Designing a nanobody against a DUF1320 domain-containing protein

The target is a DUF1320 domain-containing protein from Burkholderiales.

Target sequence: MPYVDQAALERRYGIEEVAQRLSMLPAGGLGDIVRDATSMIDGYLASKYALPLAQVPEALVGYACAIARYKLLGDAVTENARAQYVDAVSWLRDVAAGRVVLQQVAPVPGNSPDTVVMLAPTERLFGRSGRP

Starting nanobody, numbered sequentially along its chain: QVQLVESGGGLVQPGGSLRLSCAASGIILSRYNVGWYRQAPGKQRELVARSFLSGFLLYADSVKGRFTISRDNDKSTVYLQMNSLKPEDTAVYYCNILGIDDSTGELEESWGQGTQVTVSS

In silico complex, binder last:
């Protein structure tokens, strides 16, 4: 499963925005955007994490949605969409550098190195709104 | 041309305070994600604080409650208020920005040259 799908985009941005942008795409266009966003995110994660992730943190889904929306809007990108994209890339760069640590929870005890349950996604970079 | 100039570093006793500034020129600061990083001798550069465009603020655990990142977009300046300083905070502090270059559409990241903070009795 990719990090983002149509339902995730609709939950965050509304059904009307997503439907309007999808109607302007060629056949398979959303699939291409989702694959491009997934490939980009995997590129940032690959040096620090085994892929696919055992658990996808909620923060990563949110940032994946921002990346996909930015690509979906193309020439119609708004300042809001640009800002969300910049924040998503900034966060991913912090993950790639080890400055933000993703918590991975695996259901199989003893087979998962350093697996912990119910941890905050950014234990090293905790703030009042410590969720990314 | 983007330029970031940090200032406000210096020598301070444990428990003291400093306020770092980063003057940014050649950009519209309100369009950039901003951060402060530090590098102690023999260590990797680490994130201290980041101010996301969303308004979300992220702090390293080691500075949470003691440091505050802020920005003044009208003055094109990023700040780091550092209170209750400890010897472990001794490092060169760097300003960082990330945004999109309007002329190329590509991501643009810039770093300042750094300002030394030394905390010792």
């Amino acid at each position: 499963m990719p990090y983002v799908d149509q339902a995730a985009l609709e939950r965050r941005y509304g059904i009307e925005e997503v439907a309007q942008r999808l109607s302007m795409l060629p056949a398979g266009g959303l699939g291409d955007i989702v694959r491009d966003a997934t490939s980009m995110i995997d590129g940032y994660l690959a040096s620090k994490y085994a892929l696919p992730l055992a658990q996808v943190p909620e923060a990563l889904v949110g940032y994946a949605c921002a990346i996909a929306r930015y690509k979906l809007l193309g020439d119609a990108v708004t300042e809001n969409a640009r800002a969300q994209y910049v924040d998503a890339v900034s966060w991913l760069r912090d993950v790639a550098a080890g400055r933000v640590v993703l918590q991975q929870v695996a259901p199989v005890p003893g087979n998962s190195p350093d697996t912990v349950v119910m941890l905050a996604p950014t234990e090293r970079l905790f703030g009042r709104s410590g969720r990314p | 041309q983007v330029q970031l100039v940090e200032s406000g570093g210096g020598l301070v006793q444990p428990g003291g305070s400093l306020r770092l500034s980063c003057a940014a020129s050649g950009i519209i600061l309100s369009r950039y994600n901003v951060g402060w990083y530090r590098q102690a001798p023999g260590k990797q550069r680490e994130l201290v604080a980041r101010s996301f465009l969303s308004g979300f603020l992220l702090y390293a655990d080691s500075v949470k409650g003691r440091f505050t990142i802020s920005r003044d977009n009208d003055k094109s300046t990023v700040y780091l208020q550092m209170n209750s300083l400890k010897p472990e905070d001794t490092a060169v502090y760097y300003c960082n920005i990330l945004g999109i270059d309007d002329s190329t559409g590509e991501l643009e990241e810039s770093w300042g040259q750094g300002t030394q903070v030394t905390v010792s009795s």

All structures and binding effects described here are computed rather than measured.

The first candidate carries N33F in the binder's CDR1, where the asparagine hydrogen bonds to target D87 and S90. This binder is predicted to be far weaker than the starting design, so N33 stays. The phenylalanine still rests against target S90 but cannot make the hydrogen bonds, and the binder shifts. This spot on the target helix probably needs a small polar partner.

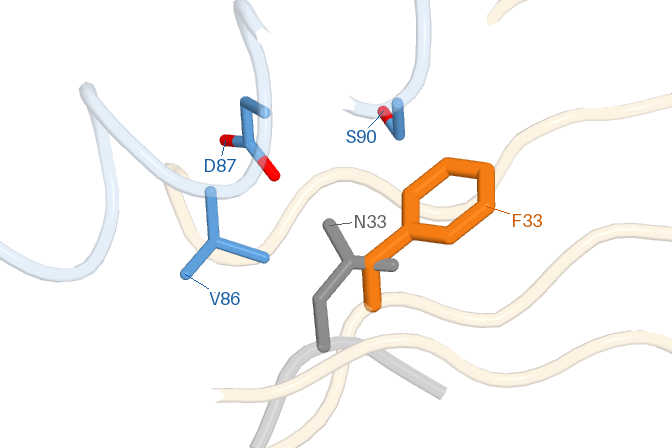
N33F beside target V86, D87 and S90, with the old side chain in gray, the new one in orange and target residues in blue. Throughout, dashed lines are the polar contacts of just the one model drawn; the discussion ignores those that don't recur across predictions.

S54P changes a CDR2 serine whose backbone hydrogen bonds to target D87. Carrying it, the binder forms a weaker predicted interaction than the starting design, and the substitution is dropped. The proline makes no lasting contact with the target. It has no backbone NH to donate and also restricts the loop, either of which could explain the loss.

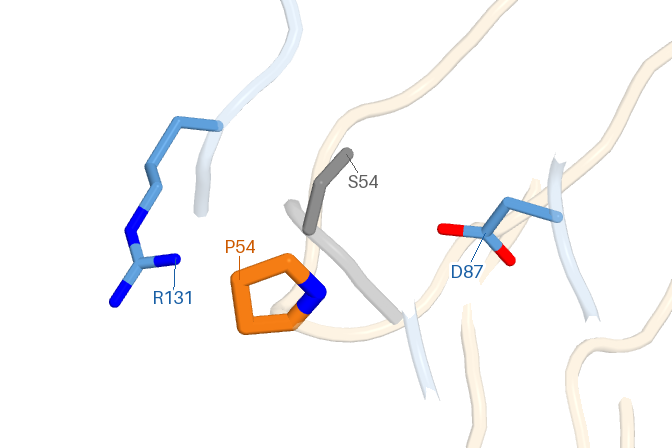
S54P, shown with target D87 and R131.

L53M alters the neighboring leucine, which lies against target A83, V86 and D87 and bonds to D87 through its backbone. The modeled complex suggests essentially unchanged binding, so the starting design stands. Methionine keeps the backbone bond and the contacts with target A83 and V86, apparently doing much the same hydrophobic job.

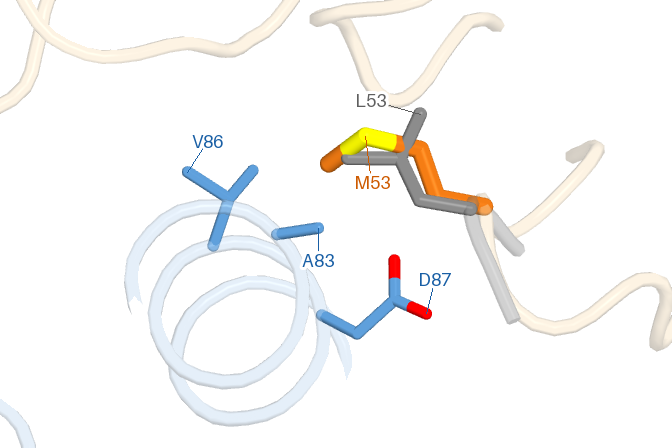
L53M, shown with target A83, V86 and D87.

Y59F removes the hydroxyl from a CDR2 tyrosine that has no persistent contact with the target. This binder is predicted to be comparable to the starting design, and Y59 is retained. The phenylalanine does not engage the target either, which probably explains why the hydroxyl matters so little.

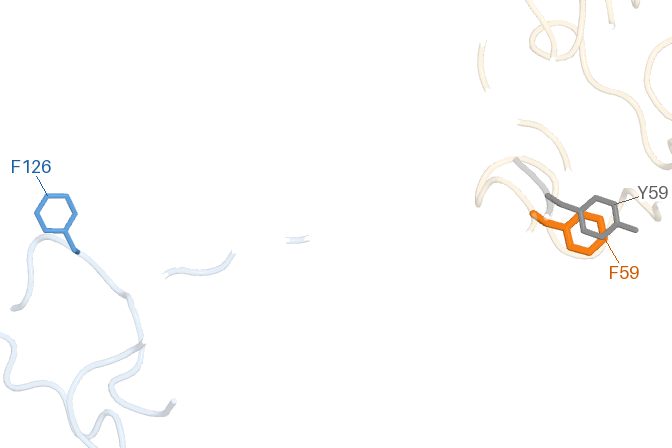
Y59F, shown with target F126.

I100F changes a CDR3 isoleucine nestled among target Y70, R82, Y85 and V86. With it, the binder forms a stronger predicted interaction than the starting design and becomes the best design so far. Phenylalanine meets the same residues, and its larger ring plausibly fills the space between them better. The binder also shifts, bringing its framework Q44 and R45 to target A97 and R99, so the gain may not be entirely local.

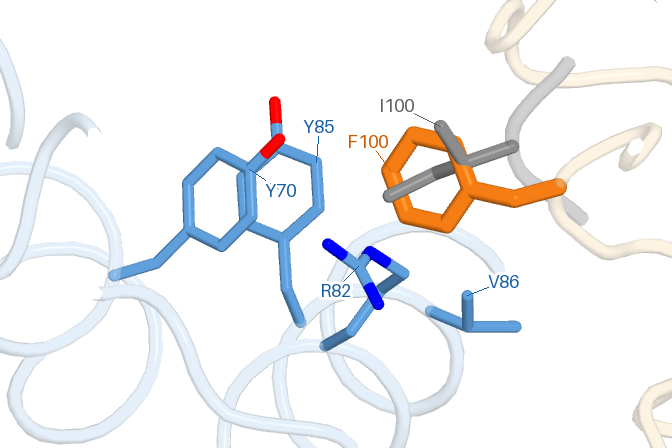
I100F among target Y70, R82, Y85 and V86.

G99A, made on the I100F design, adds a methyl group to a CDR3 glycine that only grazes target V86. The model suggests that this greatly loosens binding, so glycine stays. Alanine gains no stable contact, and the adjacent binder L98 loses target V89. The loop may need glycine's small size or backbone freedom to position its neighbors.

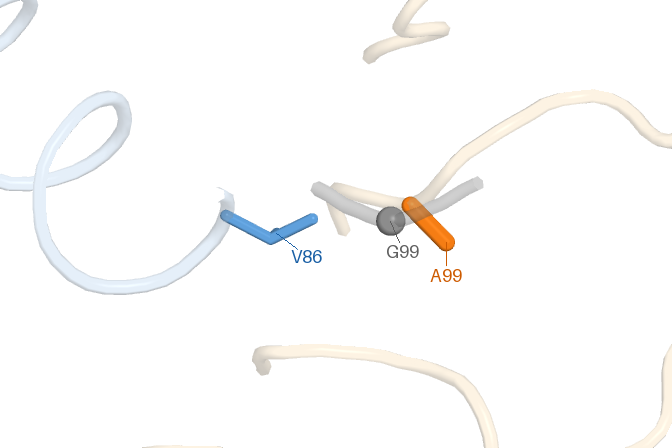
G99A, shown with target V86.

L98I moves the branch point of a CDR3 side chain that covers target V86, V89 and S90. This binder is expected to be on a par with the best design so far and is not carried forward. Isoleucine keeps target V86 and S90 but lets go of V89, a loss that seems to cost little here.

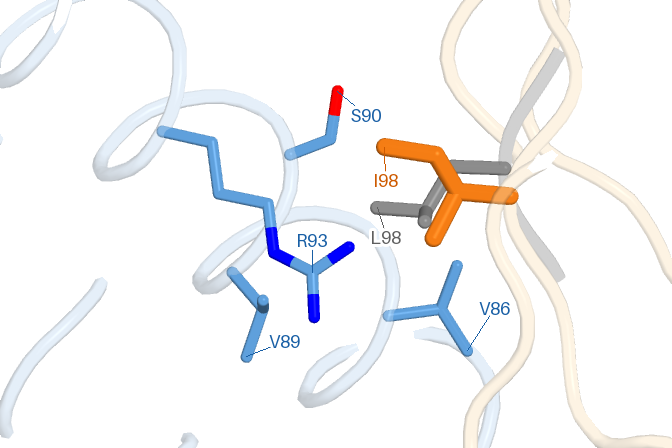
L98I beside target V86, V89, S90 and R93.

F100M replaces the binder's ring among target Y70, R82, Y85 and V86 with a flexible chain. The computed interaction roughly matches that of the best design so far, and F100 remains. Methionine reaches all the same residues, which suggests that this site rewards nonpolar reach without requiring an aromatic ring.

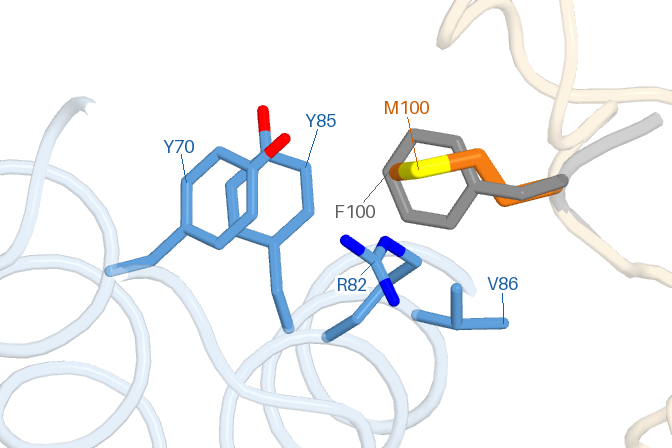
F100M among target Y70, R82, Y85 and V86.

F56L shrinks a CDR2 phenylalanine that has no consistent target partner in this design. The modeled complex suggests no real change in binding, and F56 is kept. Leucine finds no partner either, so there is presumably little to gain or lose in this pose.

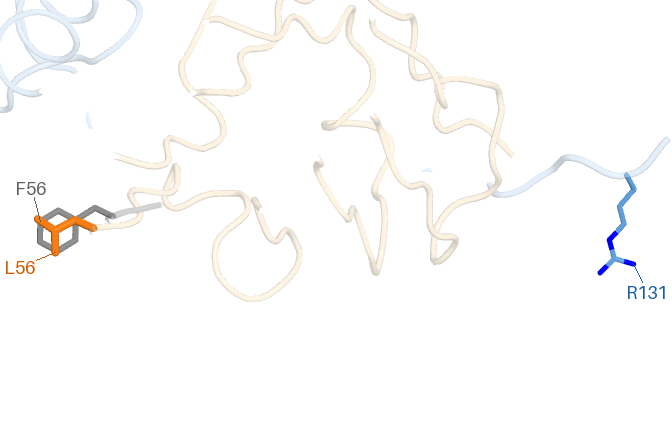
F56L, shown with target R131.

L53D puts a carboxylate in place of the CDR2 leucine, which now touches target A83 and V86 and keeps its backbone bond to D87. This binder is predicted to be far weaker than the best design so far and is set aside. Aspartate holds none of those contacts, and hydrogen bonds from binder N33 to target S90 and from binder S54 to target D87 also disappear. Unlike methionine, it brings a negative charge to a nonpolar patch beside the acidic target D87, which probably pushes the loop away.

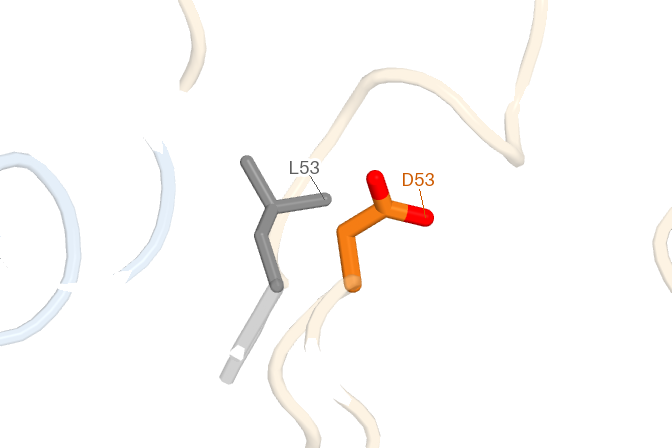
L53D, with the old binder laid onto the new pose and no target residue near enough to draw.

L57P changes a CDR2 leucine that only brushes target S129, G130 and R131. Carrying it, the binder forms a predicted interaction about equal to that of the best design so far, so L57 stays. Proline makes no sustained contact, and those glancing touches near the end of the target chain appear dispensable.

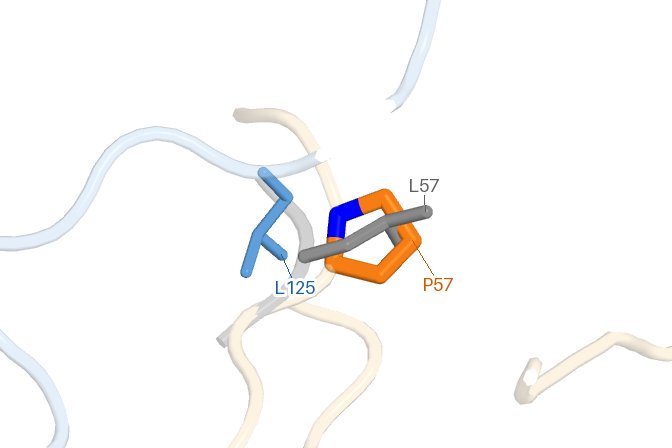
L57P near target L125, with the old binder laid onto the new pose.

F52K exchanges a CDR2 ring lying against target D87 for a positively charged chain. The model suggests that binding stays about the same, and F52 is retained. Lysine still lies against target D87 and adds a hydrogen bond to target Y63, while binder F100 loses touch with target Y70. The gains and losses may cancel.

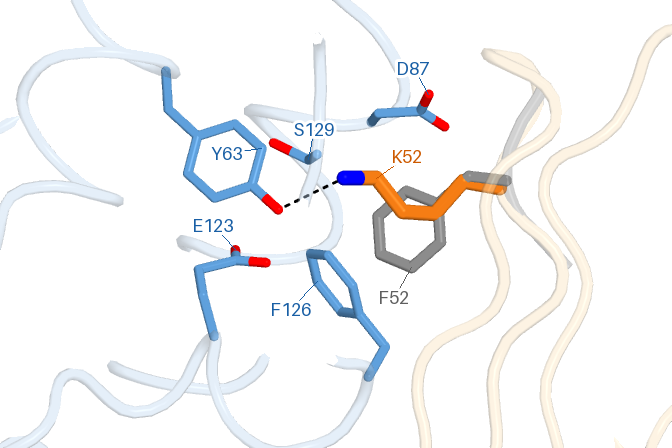
F52K, shown with target Y63, D87, E123, F126 and S129.

L98F enlarges the CDR3 leucine that sits over target V86, V89 and S90. This binder is predicted to be stronger than the best design so far, and L98F is carried forward alongside I100F. The ring keeps the leucine's contacts and extends to target R93, while binder E109 gains a salt bridge to target R99. Broader coverage of the helix is a likely reason for the gain.

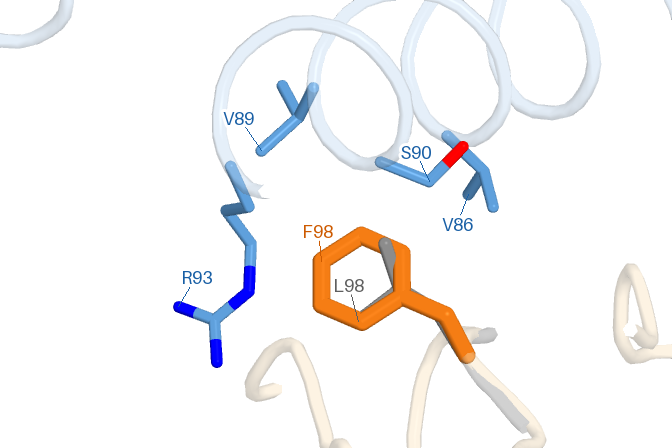
L98F beside target V86, V89, S90 and R93.

S54F puts a ring on the CDR2 position whose backbone bonds to target D87. With it, the binder forms a stronger computed interaction than the L98F/I100F design, and the substitution is kept. Unlike proline, phenylalanine preserves the backbone bond, and it adds packing against target A83 and Q84, which probably explains the benefit. The pose also adjusts, with binder R31 forming a salt bridge to target E79 and binder Y37 leaving target D94 and R99.

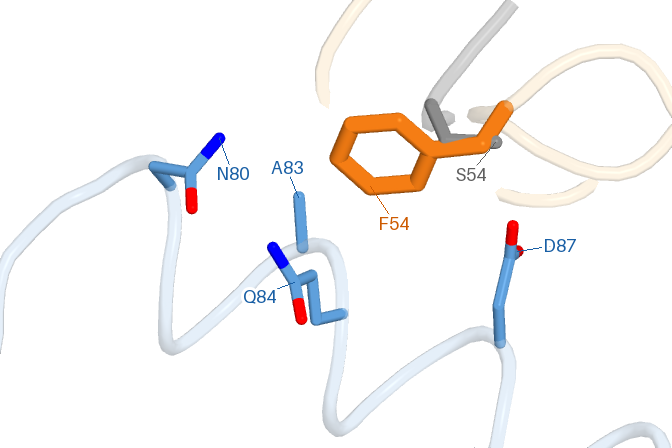
S54F beside target N80, A83, Q84 and D87.

R50Y replaces a CDR2 arginine that forms a salt bridge with target D94 but also sits near the positive charge of target R99. The modeled complex suggests much looser binding than in the best design so far, so R50 stays. Tyrosine leaves target D94 and hydrogen bonds to S90 instead, while binder F56 and L58 lose their contacts with target W91 and D94, respectively. The salt bridge seems to be worth more than relief from the nearby repulsion.

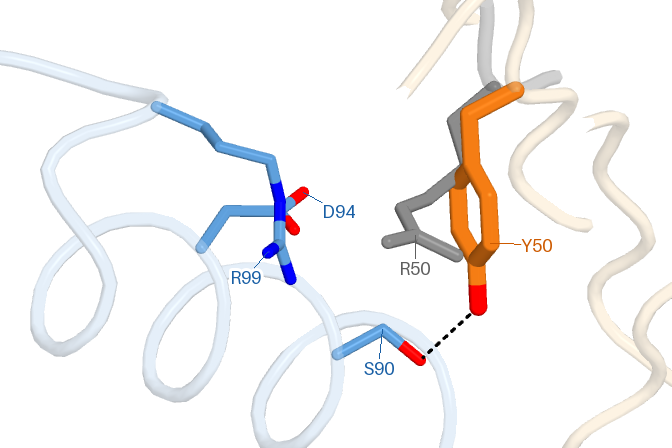
R50Y, shown with target S90, D94 and R99.

F98I puts isoleucine in place of the CDR3 ring that spans target V86, V89, S90 and R93. This binder is predicted to be far weaker than the best design so far, and F98 remains. Isoleucine holds only target S90, and binder L107 slips from target Y85 to V86. The earlier tie was against leucine in a different design; here isoleucine is compared with a ring whose reach it apparently cannot match.

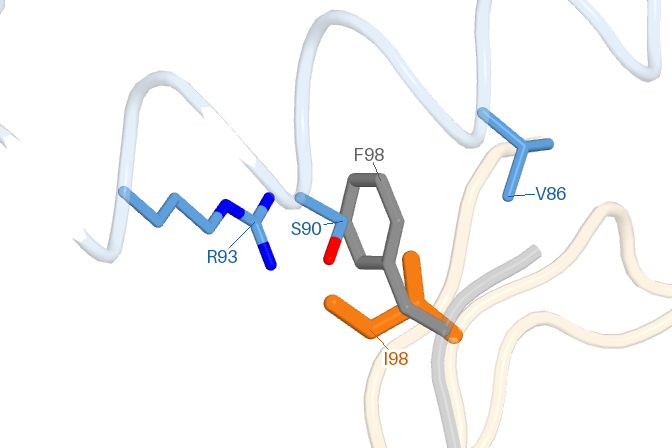
F98I near target V86, S90 and R93, with the old binder laid onto the new pose.

F100Y adds a hydroxyl to the CDR3 ring among target Y70, R82, Y85 and V86. Carrying it, the binder forms a weaker predicted interaction than the best design so far, and the substitution is dropped. Tyrosine hydrogen bonds to target Y70 and keeps R82 and V86, but no longer packs against Y70 or Y85. Satisfying the hydroxyl may pull the ring out of the seat that phenylalanine and methionine both occupy.

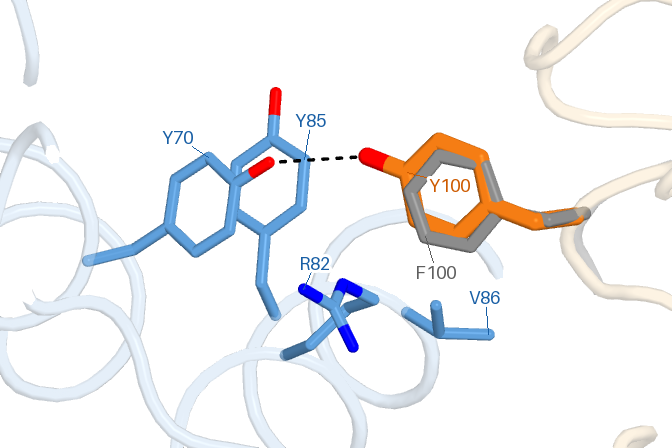
F100Y among target Y70, R82, Y85 and V86, with the old binder laid onto the new pose.

The best design overall carries S54F/L98F/I100F. It is predicted to bind far better than the starting nanobody, and its interface is modeled with confidence.

Final sequence: QVQLVESGGGLVQPGGSLRLSCAASGIILSRYNVGWYRQAPGKQRELVARSFLFGFLLYADSVKGRFTISRDNDKSTVYLQMNSLKPEDTAVYYCNIFGFDDSTGELEESWGQGTQVTVSS

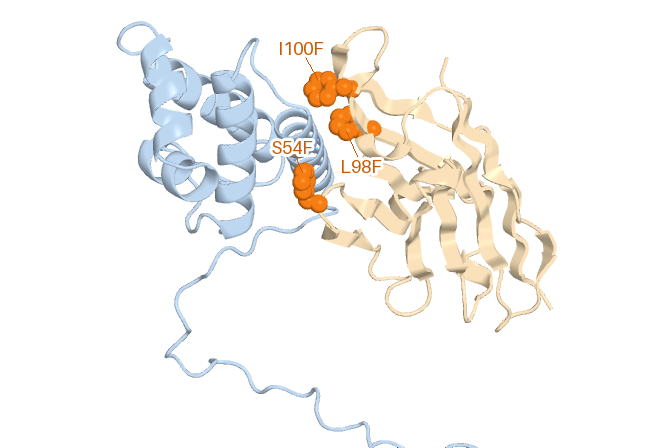
The whole final complex, with the target in pale blue, the binder in pale orange and the S54F/L98F/I100F side chains as orange spheres.

The predictions favor a binder that covers the target's helical surface from E79 to D94 with large nonpolar side chains. In CDR3, that means phenylalanine at binder position 98, reaching from target V86 to R93, and phenylalanine or methionine at 100, against target Y70, R82, Y85 and V86, with glycine between them. In CDR2, it means leucine or methionine at 53 over target A83 and V86, and phenylalanine at 54 over target A83 and Q84.

They also favor keeping the polar anchors: binder N33 for target D87 and S90, the backbone of binder positions 53 and 54 for target D87, and binder R50 for target D94. Binder positions 52, 56, 57 and 59 each tolerate the one substitution tried. The changes to avoid in the binder are an aromatic ring at 33 or 50, a negative charge at 53, proline at 54, isoleucine in place of the ring at 98, even a methyl group at 99, and a hydroxyl on the ring at 100.